Interviewer: What is the target, and where does the binder sit on it?

Designer: It is an N-acetyltransferase. The site spans a helix near its N-terminus, several strands and the adjoining loops. Every structure and binding effect here is a computer prediction, not a measurement.

Interviewer: The target sequence is: MKTIDFKMWQLCEKPTIKKQIKRWLKLQEEVPTLWKDCDFESKGIQLLFRNYTNDINEPCLTIASVYLADELQNQGVLKSLLNYVSEKSPWNIIAFEDIGNAHLRDFCIKYGFKPVSSRYPSSFFILHQQESTLSI

The starting design, a 67-residue minibinder, is: MSEREKIYEDYFKKRQEIIKKLRKLYKIYIRDPDNEELEKEIEELFEEYDKLKSEFKKELKELINSQ

In silico complex, binder last:
């Protein structure tokens, strides 16, 4: 699947965030090098995912950017997203890259995420089993 | 109209203009998918869209920080 076709599908079919993530994860099985990064968009939600981050030597589900509209904040959206990706991700690591928001940093610390390295102290990761780490 | 509403309205207007152009070009592209010039034109519109999203996020962040 070409990048143009995927982006046009996002704009024309307006799939849910979960459908977009599911399709991107499927592309990781086929052509991971073409799909290292992916934007997802739905009403009031903008995300950027990567299949890598600095100082982690294996593929990982990296949340590089999160935007939630005001009406979606404090509604459990981020927690629901993490539960979904923990269930569906084929990788052992979930990460947040370059956190600049104190609430997101506090969220990461609360749920057991650790800094990636001393070189990237604003990036956080968690090692999880194939079950949700937030549920355990 | 609040400043937040103005930022959203401006974003959605500009977004819709880009999406209209993309839909028009994509209808042509699906019939001629080996057209490298058309592919480049579509990619440039997606770059414009990415810039618009970045500007939108920046304006909202600046509004929140100014309160």
């Amino acid at each position: 699947m070409k990048t143009i076709d995927f982006k046009m599908w996002q704009l024309c079919e307006k799939p849910t965030i979960k459908k977009q993530i599911k399709r991107w994860l499927k592309l990781q099985e086929e052509v991971p090098t073409l799909w290292k990064d992916c934007d997802f968009e739905s009403k009031g939600i903008q995300l950027l995912f990567r299949n890598y981050t600095n100082d982690i030597n294996e593929p990982c589900l990296t949340i590089a950017s999160v935007y939630l509209a005001d009406e979606l904040q404090n509604q459990g959206v981020l927690k629901s997203l993490l539960n979904y990706v923990s269930e569906k991700s084929p990788w052992n690591i979930i990460a947040f890259e370059d956190i600049g928001n104190a609430h997101l940093r506090d969220f990461c610390i609360k749920y057991g995420f650790k800094p990636v390295s001393s070189r990237y102290p604003s990036s956080f990761f968690i090692l999880h089993q194939q079950e949700s780490t937030l549920s355990i | 109209m609040s400043e937040r509403e103005k930022i959203y309205e401006d974003y959605f207007k500009k977004r819709q203009e880009i999406i209209k152009k993309l839909r028009k070009l994509y209808k042509i592209y699906i019939r001629d998918p080996d057209n490298e010039e058309l592919e480049k034109e579509i990619e440039e519109l997606f770059e414009e869209y990415d810039k618009l999203k970045s500007e939108f996020k920046k304006e909202l962040k600046e509004l929140i920080n100014s309160q």

How do they meet?

Designer: The binder uses two helices. Its L22, Y26, F46 and their neighbours cover the target's I4, M8 and L11. Its Y11, R15 and Y49 surround the target's E41, and farther along it reaches the target's Y67 and D70.

Interviewer: Each mutant is made from the running best and compared with it. What does F46Q, in the binder's second helix, do?

Designer: It ranks far lower. The phenylalanine lies against the target's K7, M8 and L11, and with glutamine the binder has no reliable placement. A polar amide is probably a poor substitute for a ring on that greasy surface.

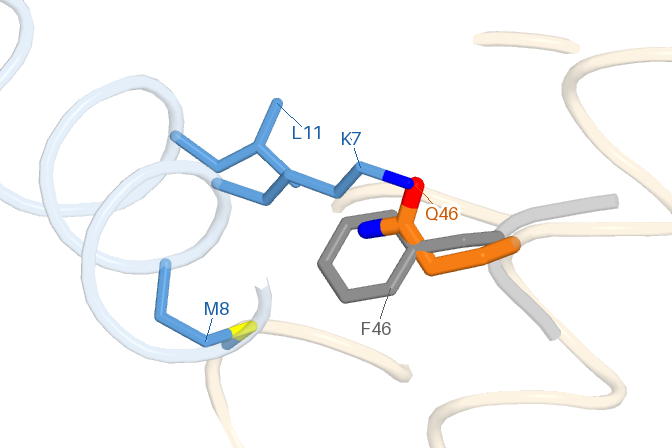
F46Q beside target K7, M8 and L11, with the old side chain gray, the new one orange and target residues blue. Each close-up shows one of several predicted models, with close polar atoms joined by dashes; the text counts only contacts that most of the models share.

Interviewer: What about E43Q with L60V, in the same helix?

Designer: Predicted binding is weaker. Position 43 loses its hold on the target's I4, and the shorter valine leaves the target's Y67. The binder's R4 also gives up its salt bridge to E71. This mutant alone cannot separate the two substitutions.

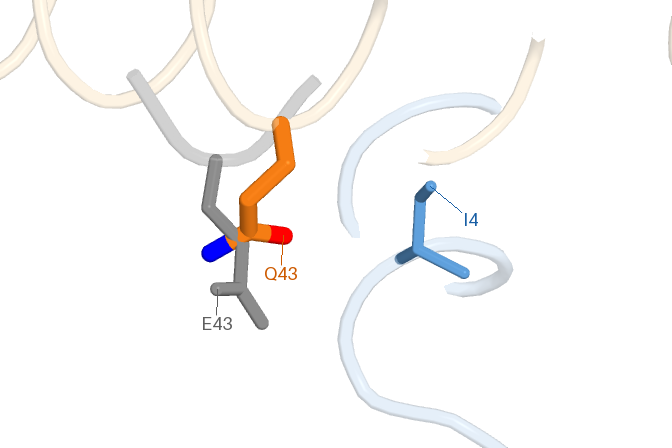
E43Q with target I4.

Interviewer: And tryptophans in that helix, Y49W and L60W?

Designer: The ranking hardly moves. W49 still meets the target's L11 but lacks tyrosine's hydrogen bond to E41, and W60 does not keep leucine's contact with Y67. The binder shifts, gaining contacts around the target's L11 and C12 while losing R4's salt bridges, which may roughly balance out.

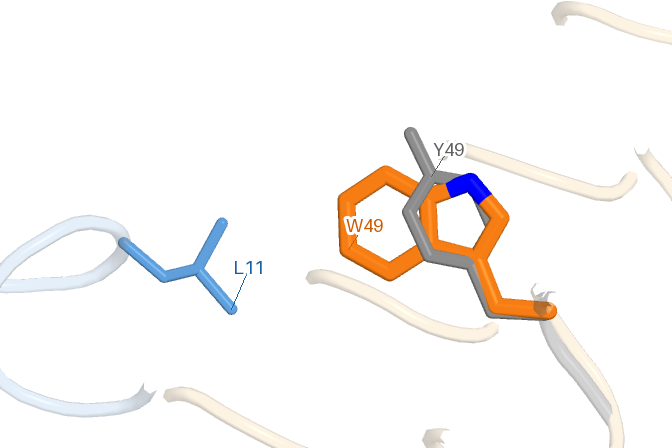
Y49W with target L11, the old binder overlaid on the new pose.

Interviewer: How does Y29W fare alongside P33A, in the binder's loop?

Designer: It ranks lower. Y29 hydrogen-bonds to the target's K2 and rests against I4, while P33 only grazes K2. The mutant's position is uncertain, so either the bulkier ring or a looser loop could be responsible.

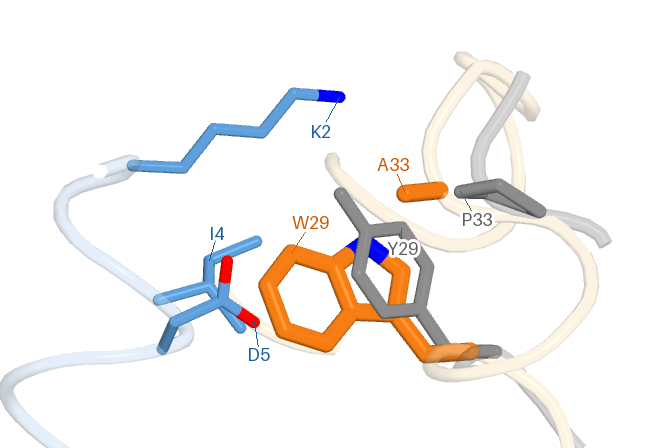
Y29W and P33A overlaid on the earlier pose, with target K2, I4 and D5.

Interviewer: What happens with Y11R, in the first helix?

Designer: Predicted binding weakens. The tyrosine hydrogen-bonds to the target's E41, and although arginine could in principle pair with that acid, no dependable complex emerges. The rigid ring may position its donor better than a flexible chain can.

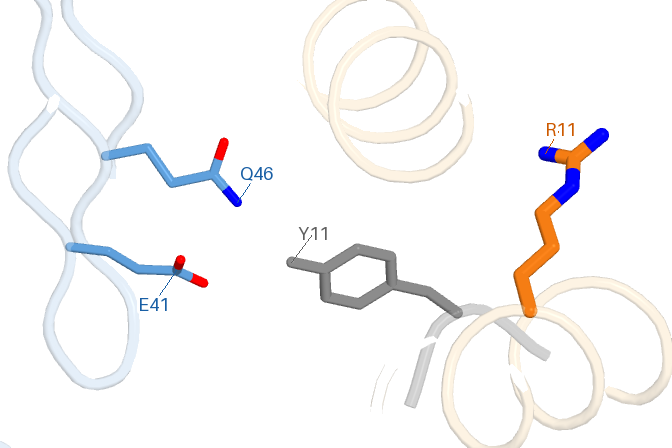
Y11R overlaid on the earlier pose, with target E41 and Q46.

Interviewer: And L60V by itself?

Designer: It ranks about level. Valine gives up the target's Y67 and only brushes D70, so leucine's contact seems dispensable. That suggests the earlier pair suffered from E43Q, or from the combination.

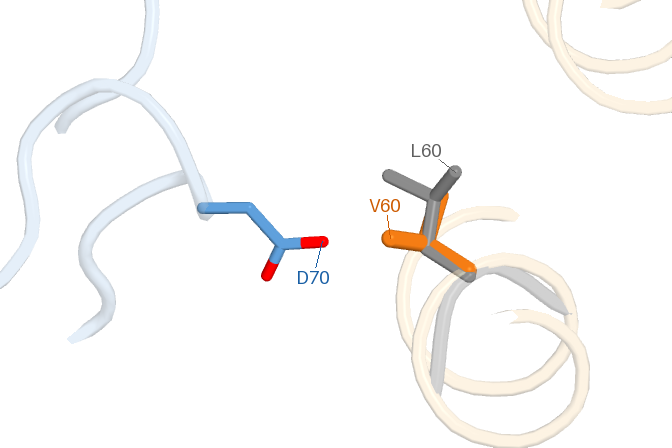
L60V with target D70, the old binder overlaid on the new pose.

Interviewer: What does F46H give?

Designer: Weaker predicted binding. Histidine keeps contact with the target's K7 but loses M8 and L11. A smaller, more polar ring apparently cannot cover the nonpolar patch as phenylalanine does.

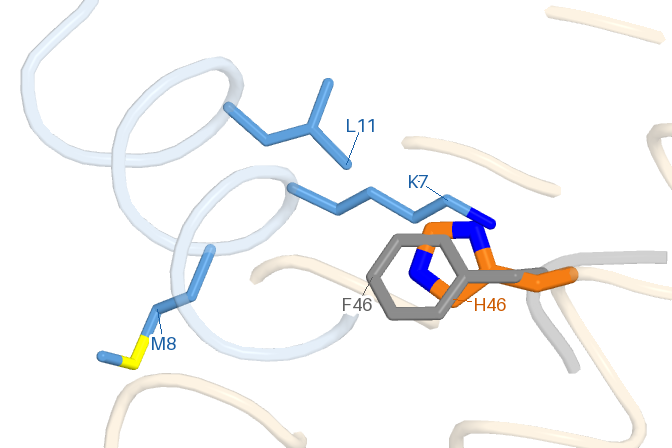
F46H with target K7, M8 and L11.

Interviewer: How about Y26E, in the first helix?

Designer: That mutant ranks lower. Tyrosine covers the target's I4 and M8 and hydrogen-bonds to D5. Glutamate keeps M8 and reaches C12, but loses I4 and D5 and sits near the target's E13, where like charges probably repel.

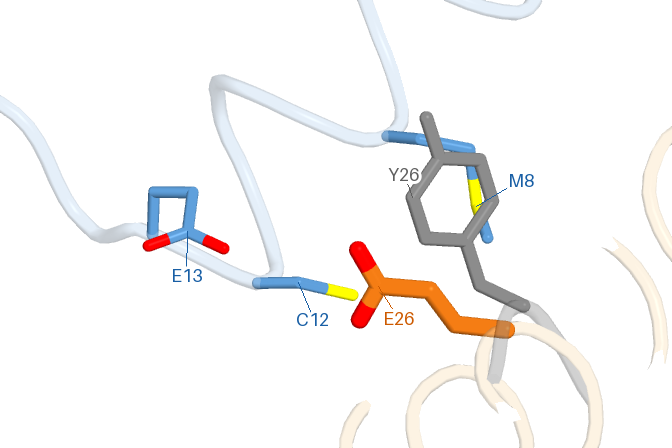
Y26E with target M8, C12 and E13, the old binder overlaid on the new pose.

Interviewer: And K53W, in the second helix?

Designer: Binding is predicted to be weaker. The lysine only skims the target's E41 and Q46, yet with tryptophan the binder's placement becomes doubtful. There may be too little room for so large a ring.

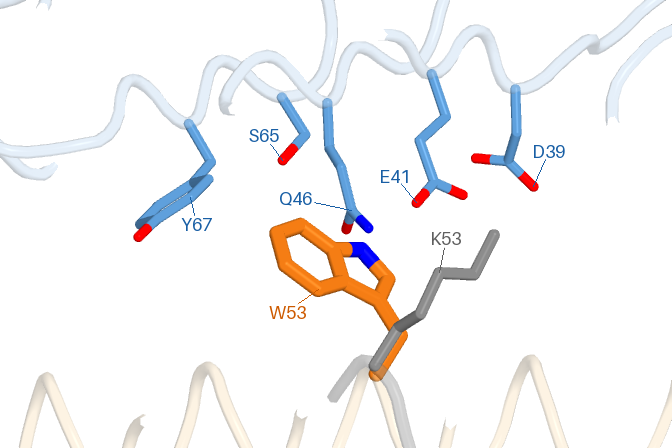
K53W with target D39, E41, Q46, S65 and Y67.

Interviewer: What about R15H and K53L, one in each helix?

Designer: The ranking is essentially unchanged. Histidine trades arginine's salt bridge with the target's E41 for a hydrogen bond to K14, and leucine skims E41 and Q46 as lysine does. Neither positive charge seems essential in this pairing, which fits bulk being tryptophan's problem.

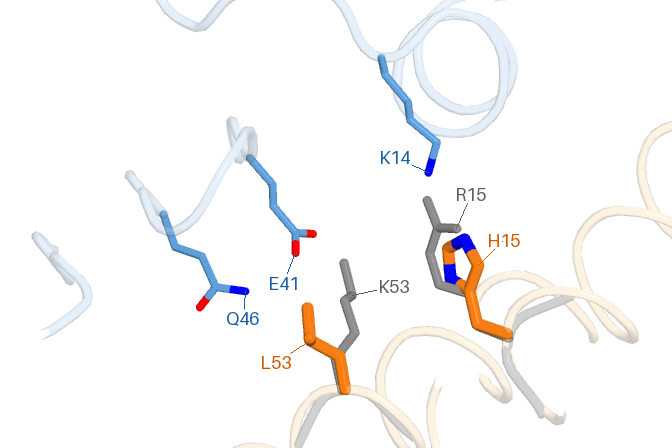
K53L and R15H with target K14, E41 and Q46, the old binder overlaid on the new pose.

Interviewer: Where does Y26L rank?

Designer: Lower. Tyrosine's contacts with the target's I4, M8 and D5 give way to an uncertain pose. Taken with glutamate, this suggests the position wants both a broad ring and a hydroxyl, and that greasiness alone is not enough.

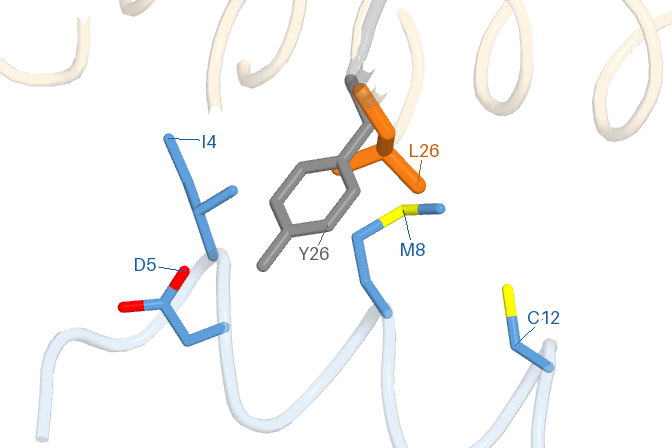
Y26L overlaid on the earlier pose, with target I4, D5, M8 and C12.

Interviewer: And F46N?

Designer: Predicted binding is much weaker. The ring over the target's K7, M8 and L11 is gone, and the binder finds no convincing position. Both amides cost more than histidine, consistent with a need for a flat, nonpolar surface.

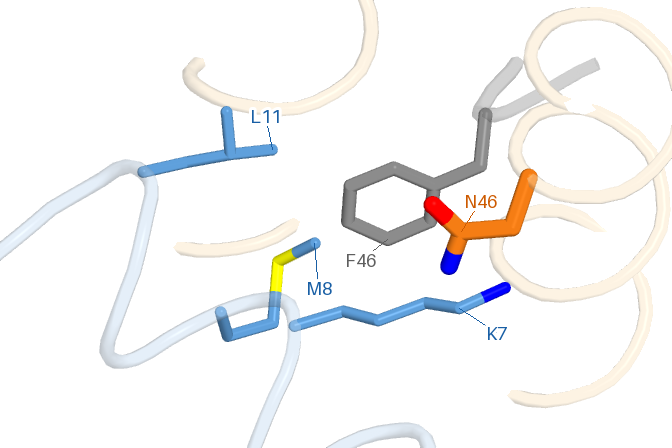
F46N with target K7, M8 and L11.

Interviewer: What comes of Y29F with E43Y?

Designer: It ranks much the same. Both new rings touch the target's I4, as the old side chains do, though F29 cannot hydrogen-bond to K2. In this pairing, neither that bond nor the charge at 43 appears necessary, perhaps because I4 stays covered. The running best is still the starting design.

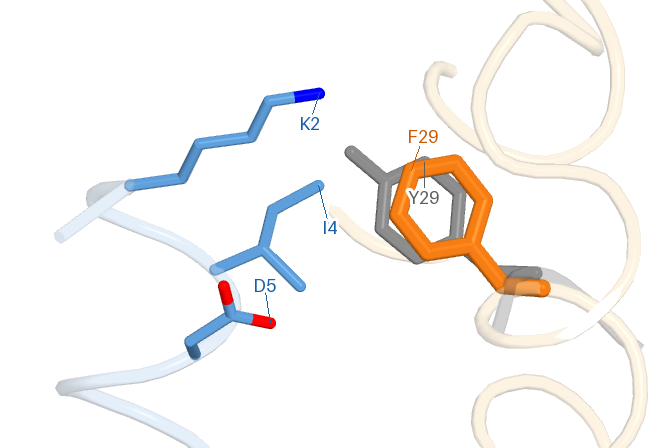
Y29F with target K2, I4 and D5.

Interviewer: How about R23K in the first helix with L63Y in the second?

Designer: This one ranks higher and becomes the running best. Arginine only brushes the target's M8, L11 and C12, whereas lysine settles against C12. Position 63 makes no lasting contact before or after, and the binder's F56 loses the target's Y67. The slimmer lysine may fit better, but neither substitution can be credited alone.

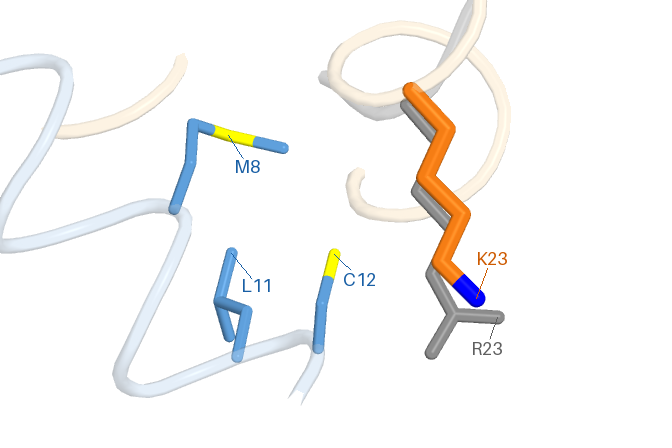
R23K with target M8, L11 and C12.

Interviewer: On that background, what does F56N in the second helix do?

Designer: Predicted binding is stronger, so it is carried forward. The phenylalanine has no lasting contact by now, and asparagine just reaches the target's Q46. The binder shifts: its S2 hydrogen-bonds to the target's D70, and its R4 and E5 to the backbone of L68 and D70 respectively, while its K57 lets go of Q46 and Y67. The gain may owe more to this repositioning than to asparagine's own contact.

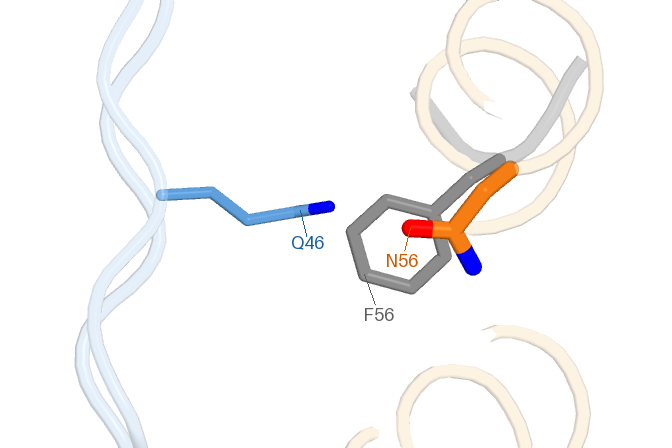
F56N with target Q46, the old binder overlaid on the new pose.

Interviewer: And I64E, near the binder's C-terminus?

Designer: It ranks higher and is kept. Isoleucine makes no consistent contact, while glutamate lies against N101 in a target loop. A longer, polar side chain plausibly suits that polar edge.

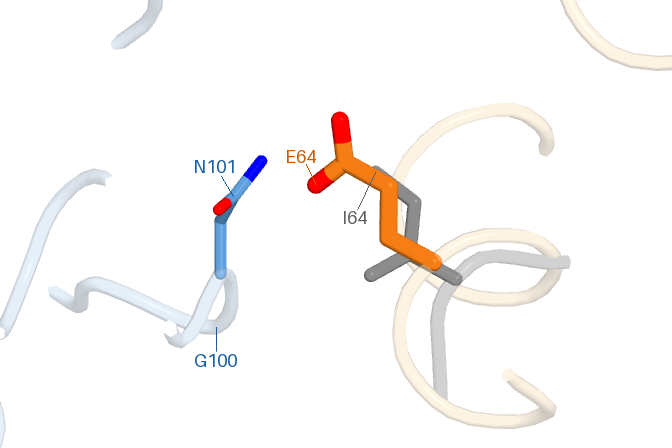
I64E with target G100 and N101.

Interviewer: Which design is best overall?

Designer: The one carrying R23K, F56N, L63Y and I64E. It ranks far higher than the start, and its interface is predicted with confidence. There the binder's N56 hydrogen-bonds to the target's Q46, its K53 and K57 form salt bridges with D39, and its K61 forms one with D98.

Its sequence is: MSEREKIYEDYFKKRQEIIKKLKKLYKIYIRDPDNEELEKEIEELFEEYDKLKSENKKELKEYENSQ

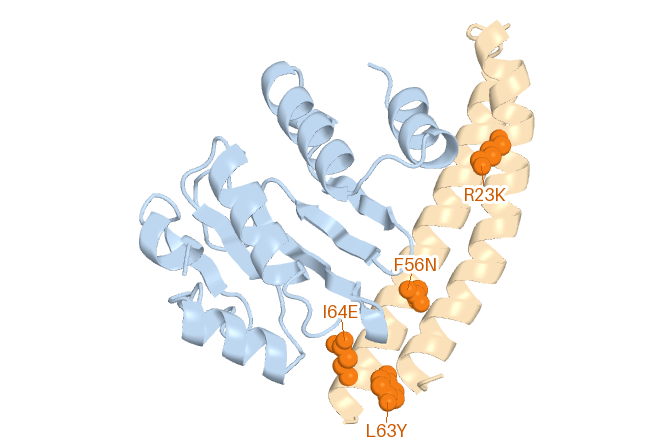
The final complex, with the target pale blue, the binder pale orange and side chains that differ from the start as orange spheres.

Interviewer: So what does this target want from a binder?

Designer: The predictions favor firm nonpolar cover for the target's I4, M8 and L11, above all from phenylalanine at binder position 46. They also favor tyrosine at 26, which reaches the target's D5, and at 11, which reaches E41. Around that core they favor polar side chains: asparagine at 56 by the target's Q46, glutamate at 64 by N101, and lysine at 23 by C12, though that was only tried with L63Y. Positions 15, 49 and 60 look more forgiving. They disfavor polar replacements at 46, glutamate or leucine at 26, arginine at 11 and tryptophan at 53.